# Side-chain substitutions in a minibinder for an Lrp/AsnC family regulator

The target is an Lrp/AsnC family transcriptional regulator from Paracoccaceae.

Target sequence: MTCIFVQLRCNPGRTYEVADEIYRREIVSELYSTSGDFDLLMKVYLEENVDVGKWISDNIANIPGITRSLTTLTFRAF

Starting binder, 80 residues: SEARKKRQREIVRQKLRQLWTRVNAVEAAADENGEFSEEGRAELEAVIREAAALAKEYPDNKRAQKRINFFMNFVAQKLQ

Predicted structure:
Amino acid sequence: MTCIFVQLRCNPGRTYEVADEIYRREIVSELYSTSGDFDLLMKVYLEENVDVGKWISDNIANIPGITRSLTTLTFRAF
Amino acid sequence: SEARKKRQREIVRQKLRQLWTRVNAVEAAADENGEFSEEGRAELEAVIREAAALAKEYPDNKRAQKRINFFMNFVAQKLQ
Repeated sequence: MTCIFVQLRCNPGRTYEVADEIYRREIVSELYSTSGDFDLLMKVYLEENVDVGKWISDNIANIPGITRSLTTLTFRAF
Repeated sequence: SEARKKRQREIVRQKLRQLWTRVNAVEAAADENGEFSEEGRAELEAVIREAAALAKEYPDNKRAQKRINFFMNFVAQKLQ
């Protein structure tokens, strides 16, 4: 398993509906509402052989109400 | 069972959507400064209490617990 983090910026007033859809899809380990340039922070575990770019395209990019996403890969925990 | 836990998560989703409708009604009644009436604030507090009660109905469903906690925190931020 690899761990990635995805930050999402949402259309004004749509943060909760985006979060609700993320939960419905059951694709996150953890989901947080955040301050700053983004509205949501997702923690996701993926199988080692998963193409992360394709996974984002298939599972995140098609959720209505997201204006921007930023994916952070992880390599090794200290 | 996992089938039972998945059915529980759908029930929780539907109940949280009903609670969210009440949150939206309070939001729609906010004044020109975005402030809630005393009744509106009490309604949001009631919604939070009902979500907390919902969490107690499903103590062994960790995914449902995370979803309910997200909802409660999201609503609670509106009262700050």

Nothing here has been assayed: all structures and all effects on binding are a model's predictions.

## Helix 3 and the target's Y16 and Y23

The first mutant changes the binder's F to M at position 71, and it is predicted to lose much of its affinity. F71, on helix 3, rests against target Y16, whereas the methionine version cannot be placed reliably on the target. A flexible chain is probably a poor substitute for a rigid ring beside this tyrosine. The starting design remains the running best.

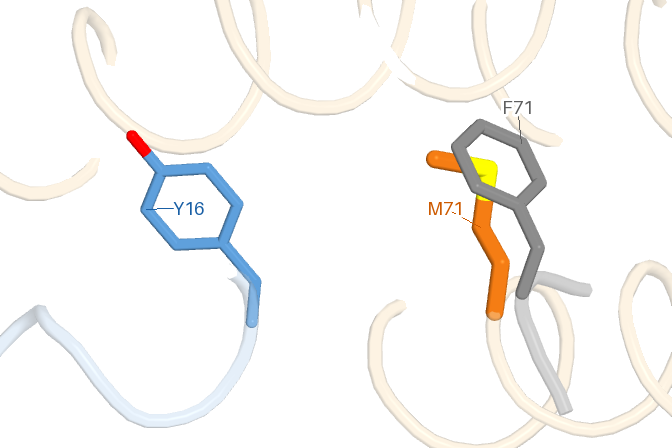
F to M at position 71 beside target Y16, with the old side chain gray, the new one orange and target residues blue. These views use one predicted model apiece and draw its polar contacts as dashes; the description keeps to bonds found in a majority of the models.

Carrying R to M at position 67, the binder probably binds no differently from the running best. R67, also on helix 3, forms a salt bridge with target D20, hydrogen-bonds to its backbone and lies against target Y23. Methionine keeps only the Y23 contact, which suggests that this nonpolar contact matters more than the charge. The substitution is set aside.

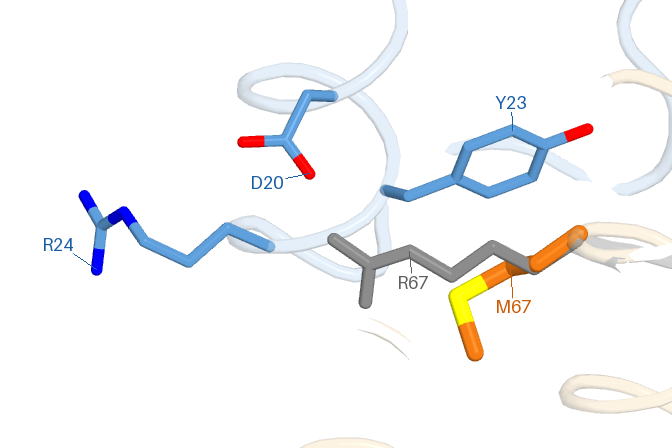
R to M at position 67, with target D20, Y23 and R24.

With F to H at position 70, the modelled binder seems far weaker. F70 of helix 3 nestles among target Y16, A19, Y23, L31, Y32, S33 and L40, and with histidine the binding mode becomes uncertain. This largely hydrophobic pocket presumably suits a nonpolar ring better than one whose nitrogens need hydrogen-bond partners. F70 stays.

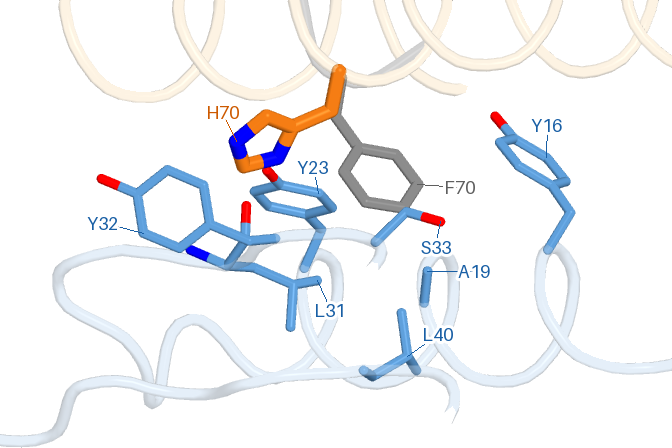
F to H at position 70, overlaid on the earlier pose, with target Y16, A19, Y23, L31, Y32, S33 and L40.

## Around the pocket: helices 1 and 3

On changing the binder's N to Q at position 24, predicted binding improves greatly over the running best. Neither side chain makes a lasting contact with the target from this spot on helix 1, so the contacts do not explain the gain. Glutamine generally favors helices more than asparagine does and may steady the fold. This mutant becomes the running best.

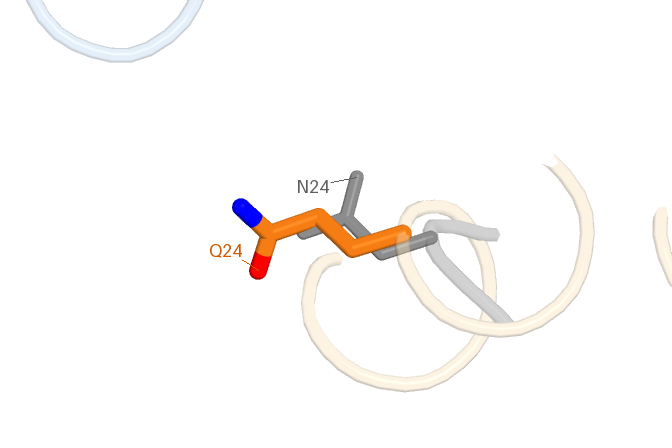
N to Q at position 24 of the binder, with no target residue near enough to draw.

Introducing K to P at position 66 leaves the computed affinity about unchanged. K66, on helix 3, hydrogen-bonds to the backbone of target S29, while proline only grazes target Y23. Binder R67 also loses its hydrogen bond to the target's D20 backbone, and binder R63 settles against target E26. These hydrogen bonds appear dispensable, or their loss is offset. K66 is retained.

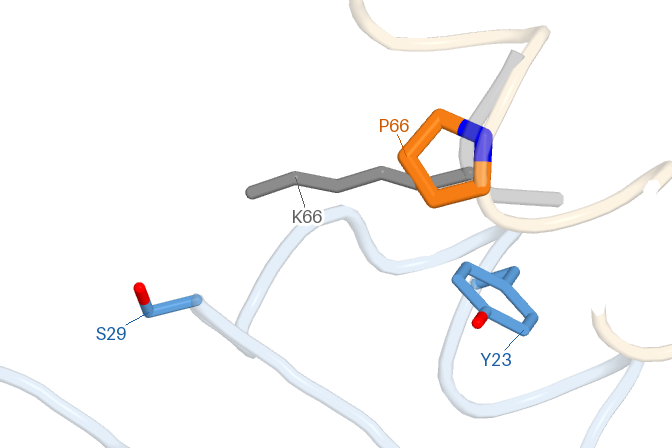
K to P at position 66, with target Y23 and S29.

The next mutant combines R to L at position 13, F to I at position 70 and F to Y at position 74, and its predicted interaction is greatly weakened. In the running best, R13 of helix 1 pairs with target D20 and leans on target R24, F70 fills the pocket, and F74 covers target T15, Y16 and S33. The mutant has no dependable docking position. Losing a charge, removing a ring or adding a hydroxyl could each contribute, and none is carried forward.

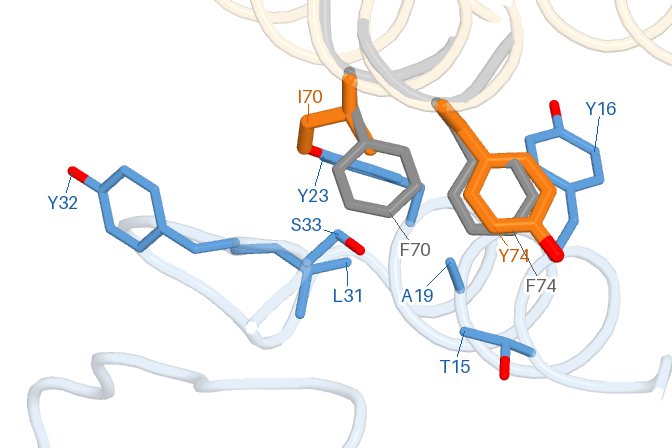
F to I at position 70 and F to Y at position 74, overlaid on the earlier pose, with target T15, Y16, A19, Y23, L31, Y32 and S33.

A mutant with A to P at position 3, R to M at position 67 and N to Q at position 69 is predicted to gain affinity. Positions 3 and 69 have no persistent target contact before or after. M67 again keeps the Y23 contact and gives up the bonds to D20. Meanwhile, binder R17 comes to lie against target D20, and binder Q77 hydrogen-bonds to target S33. These new contacts may help, but no single substitution can be credited, and M67 alone was neutral in the starting design. All three enter the running best.

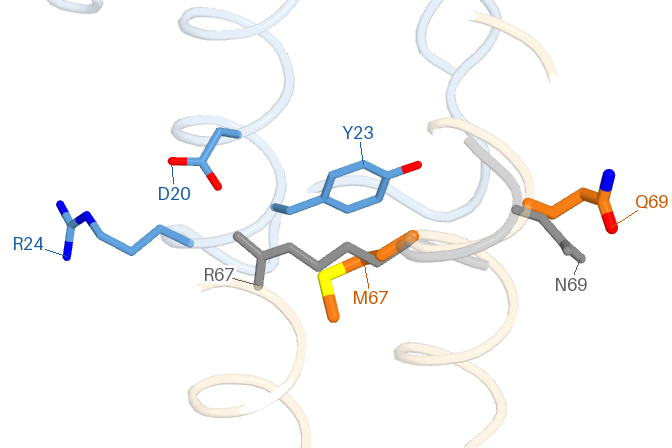
R to M at position 67 and N to Q at position 69, with target D20, Y23 and R24.

## The polar contacts at target D20, E26 and S29

Carrying R to Y at position 9, the binder is expected to be far weaker than the running best. R9, on helix 1, forms a salt bridge with target E26, whereas tyrosine merely brushes target Y23 and R24. Binder R17 no longer rests on D20, and K66 loses its bond to S29. Binder R63 and M67 gain contacts with target E26 and D20, respectively, apparently without making up the loss. The charge pair may hold this edge in place, and R9 stays.

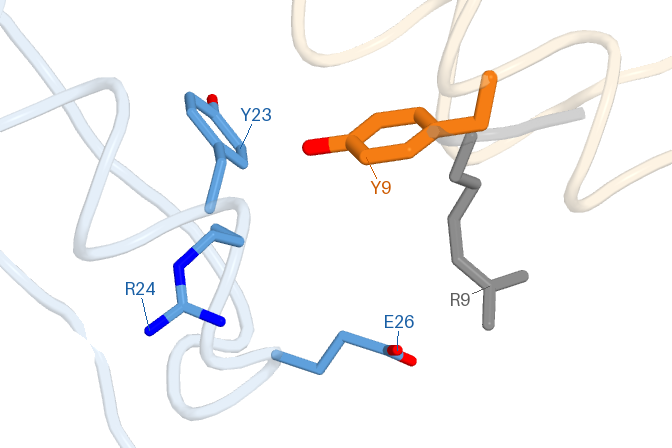
R to Y at position 9, with target Y23, R24 and E26.

Modelled with K to R at position 66, the binder seems neither stronger nor weaker. Arginine makes the same hydrogen bond to the target's S29 backbone that lysine does. Together with the proline result, this suggests a tolerant position. The running best keeps K66.

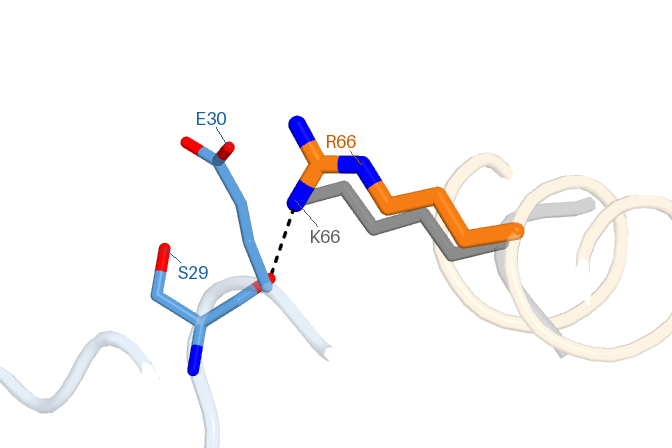
K to R at position 66, with target S29 and E30.

With M to S at position 67, predicted binding deteriorates sharply. Serine still touches target Y23, but binder R17 loses a salt bridge with target D20. Arginine and methionine both offer a long stretch of nonpolar atoms, so the likely requirement is enough side chain to cover Y23 and support the neighboring contacts. M67 is kept.

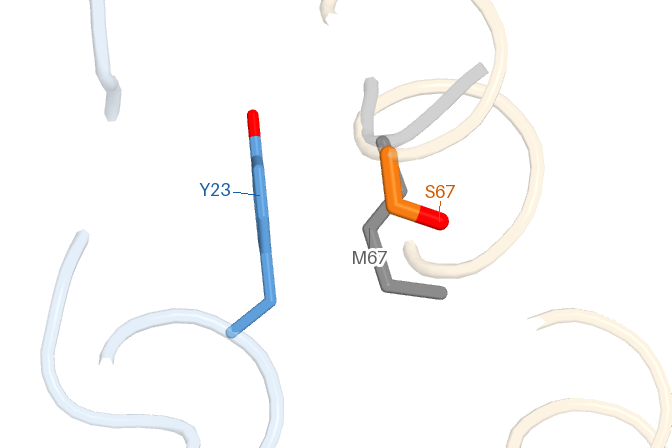
M to S at position 67, with target Y23.

## The hydrophobic center

Introducing F to H at position 70, now into the current running best, greatly decreases the predicted affinity. As before, phenylalanine sits in the pocket bounded by target Y16, Y23 and the strand from L31 to S33, and histidine yields no trustworthy complex. The gains made elsewhere evidently cannot compensate for a polar ring here, so F70 remains.

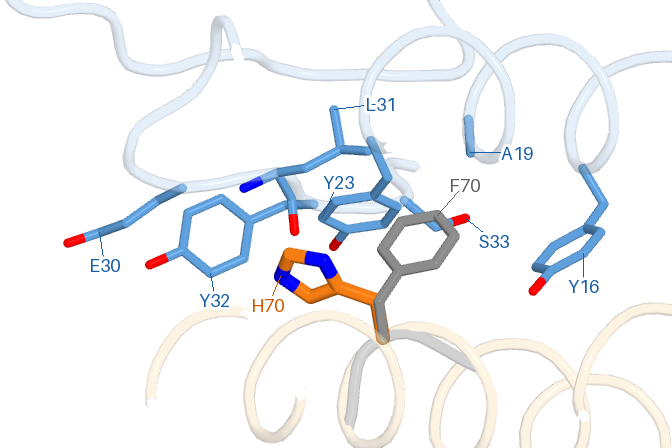
F to H at position 70, overlaid on the earlier pose, with target Y16, A19, Y23, E30, L31, Y32 and S33.

In the mutant with L to R at position 16, F to L at position 71 and F to L at position 74, the computed interaction is much weaker. All three original residues meet target Y16: binder L16 only lightly from helix 1, and F71 and F74 more fully from helix 3. Afterward, the binder's placement is unresolved. Removing two rings while adding a charge plausibly disrupts this nonpolar cluster, though the effects cannot be separated. All three are dropped.

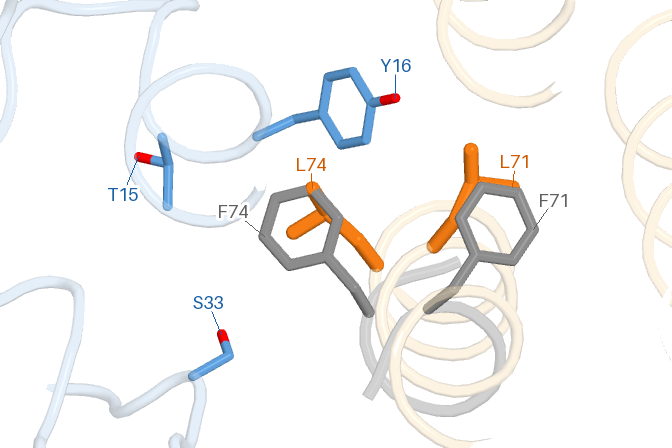
F to L at positions 71 and 74, with target T15, Y16 and S33.

## The face of helix 1

The mutant with R to F at position 13 loses affinity in the prediction. Arginine forms a salt bridge with target D20 and lies along target R24. Phenylalanine rests against D20, Y23 and R24 but cannot pair with the carboxylate. Binder R17 also stops resting on D20 and approaches the like-charged R24. The added nonpolar contact seemingly fails to repay these electrostatic costs, and R13 stays.

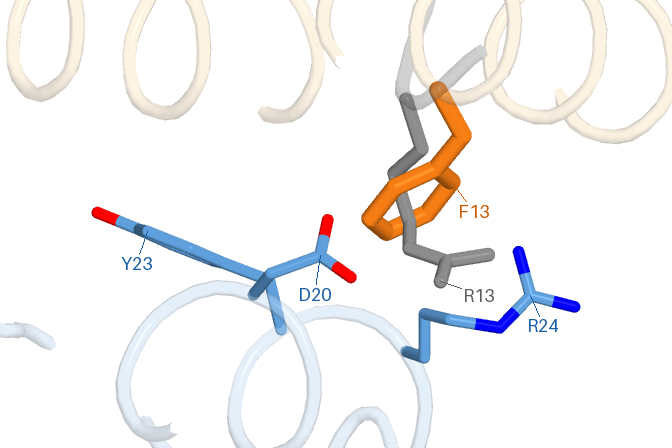
R to F at position 13, with target D20, Y23 and R24.

Carrying L to F at position 16, the binder probably binds far more weakly than the running best. Like leucine, the ring only skims target Y16, but other contacts rearrange. Binder R13 switches its salt bridge from target D20 to E26, R17 no longer rests on D20, and F70 loses touch with Y16. Binder K66 gains a salt bridge with target E30. The extra bulk may push the helices out of their preferred fit, and L16 is retained.

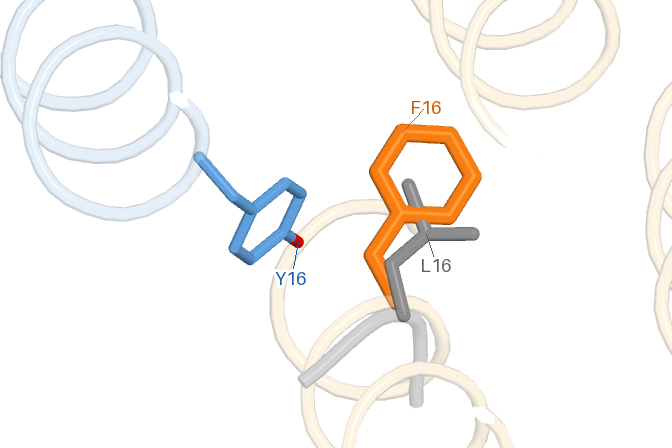
L to F at position 16 of the binder, with target Y16.

With R to K at position 13, the modelled binder appears much weaker. Arginine's contacts with target D20 and R24 give way to a complex with no well-defined arrangement, even though the charge is conserved. Arginine's flat guanidinium group can both stack and pair with a carboxylate. Phenylalanine offers only the flat face and lysine only the charge, which may explain why neither replaces it. R13 is kept.

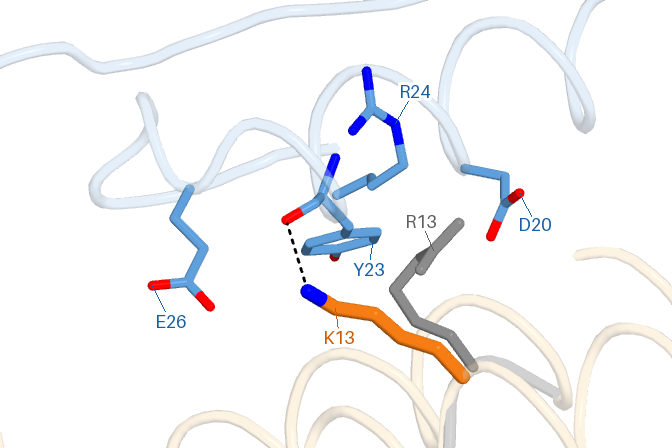
R to K at position 13, with target D20, Y23, R24 and E26.

## The surroundings of target Y16

On changing the binder's W to Q at position 20, predicted binding improves over the running best. Both residues reach from helix 1 to lie against target Y16, so the contacts offer no clear explanation. A smaller, polar side chain may simply fit more easily beside the phenylalanines of helix 3. Q20 joins the running best.

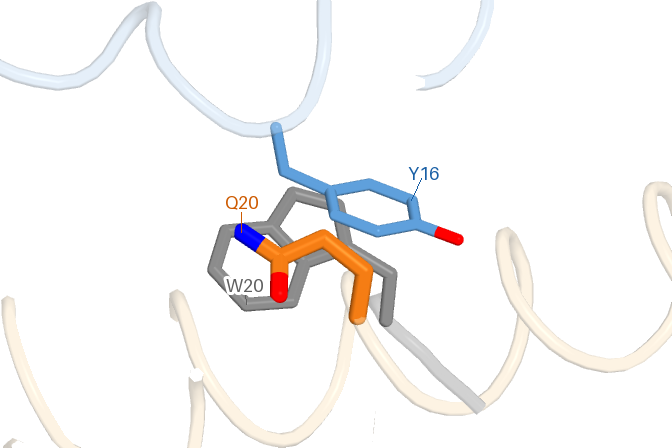
W to Q at position 20 of the binder, with target Y16.

Introducing R to E at position 9, L to Q at position 16 and F to Y at position 70 greatly lowers the expected affinity. The original residues pair with target E26, graze target Y16 and fill the pocket, respectively, while the mutant finds no convincing position on the target. E9 could repel E26, and the other two bring polar groups into nonpolar surroundings. Their individual shares are unknown, and none is adopted.

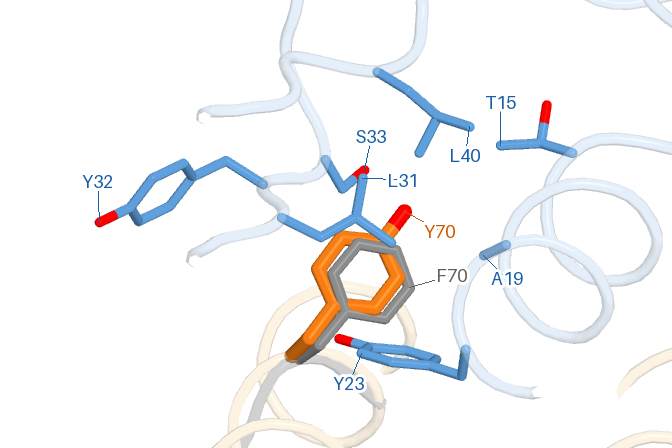
F to Y at position 70, overlaid on the earlier pose, with target T15, A19, Y23, L31, Y32, S33 and L40.

In the mutant with F to D at position 70, the predicted interaction is severely weakened. The ring's contacts throughout the pocket are replaced by an uncertain binding mode. Aspartate is too short to fill the space and costly to remove from water, consistent with the pocket's apparent dislike of polar histidine. F70 stays.

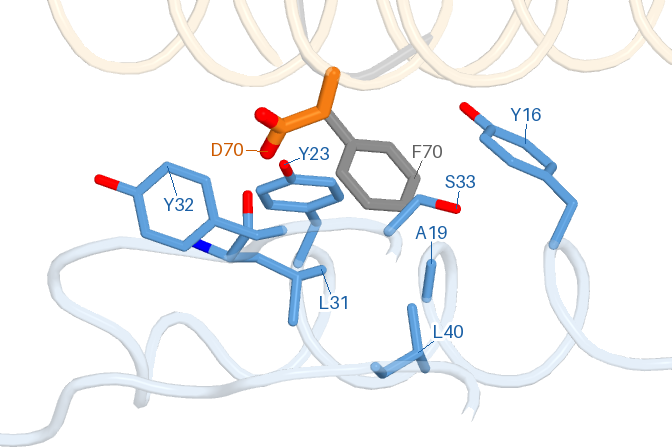
F to D at position 70, overlaid on the earlier pose, with target Y16, A19, Y23, L31, Y32, S33 and L40.

The mutant with F to V at position 71 is predicted to lose a great deal of affinity. Valine still touches target Y16, but with much less surface than phenylalanine can offer. Since methionine also fares badly, hydrophobicity alone seems insufficient, and the ring's size and shape probably matter. The running best is unchanged.

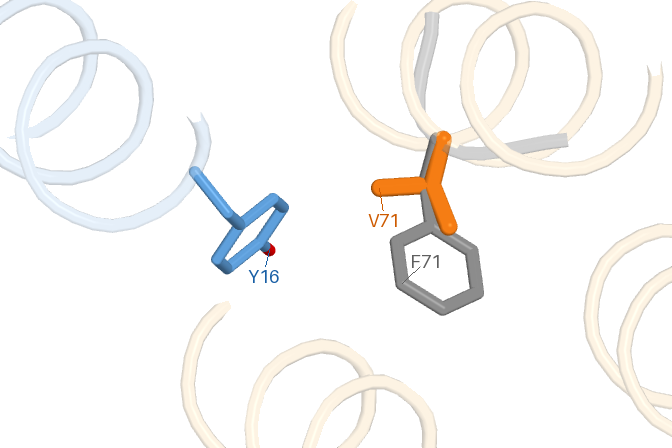
F to V at position 71, with target Y16.

## What the target wants from a binder

The best design overall carries A to P at position 3, W to Q at position 20, N to Q at position 24, R to M at position 67 and N to Q at position 69. It is predicted to bind far better than the starting design, with a confidently modelled interface.

Final binder: SEPRKKRQREIVRQKLRQLQTRVQAVEAAADENGEFSEEGRAELEAVIREAAALAKEYPDNKRAQKMIQFFMNFVAQKLQ

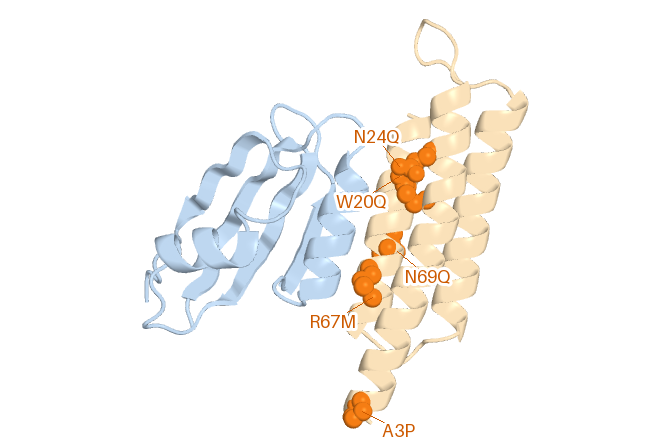
The whole final complex, with the target pale blue, the binder pale orange and side chains that differ from the start as orange spheres.

The predictions favor an aromatic center on binder helix 3, with F70 in the target's hydrophobic pocket and F71 against target Y16. F74 covers target T15, Y16 and S33, although it was never varied alone. Position 67 appears to need a long side chain over target Y23, with no charge required. Binder Q77 adds a hydrogen bond to target S33, while position 66 tolerates quite different residues.

On helix 1, they favor arginine at position 9 facing target E26 and at position 13 facing target D20, which binder R17 also engages. Leucine is preferred to phenylalanine at binder position 16. Glutamine does better than tryptophan at position 20, and better than asparagine at position 24, away from direct contact.

The predictions argue against polar or charged residues at position 70, methionine or valine at 71, a short side chain at 67, and replacing the arginines at 9 and 13, even with lysine in the case of R13.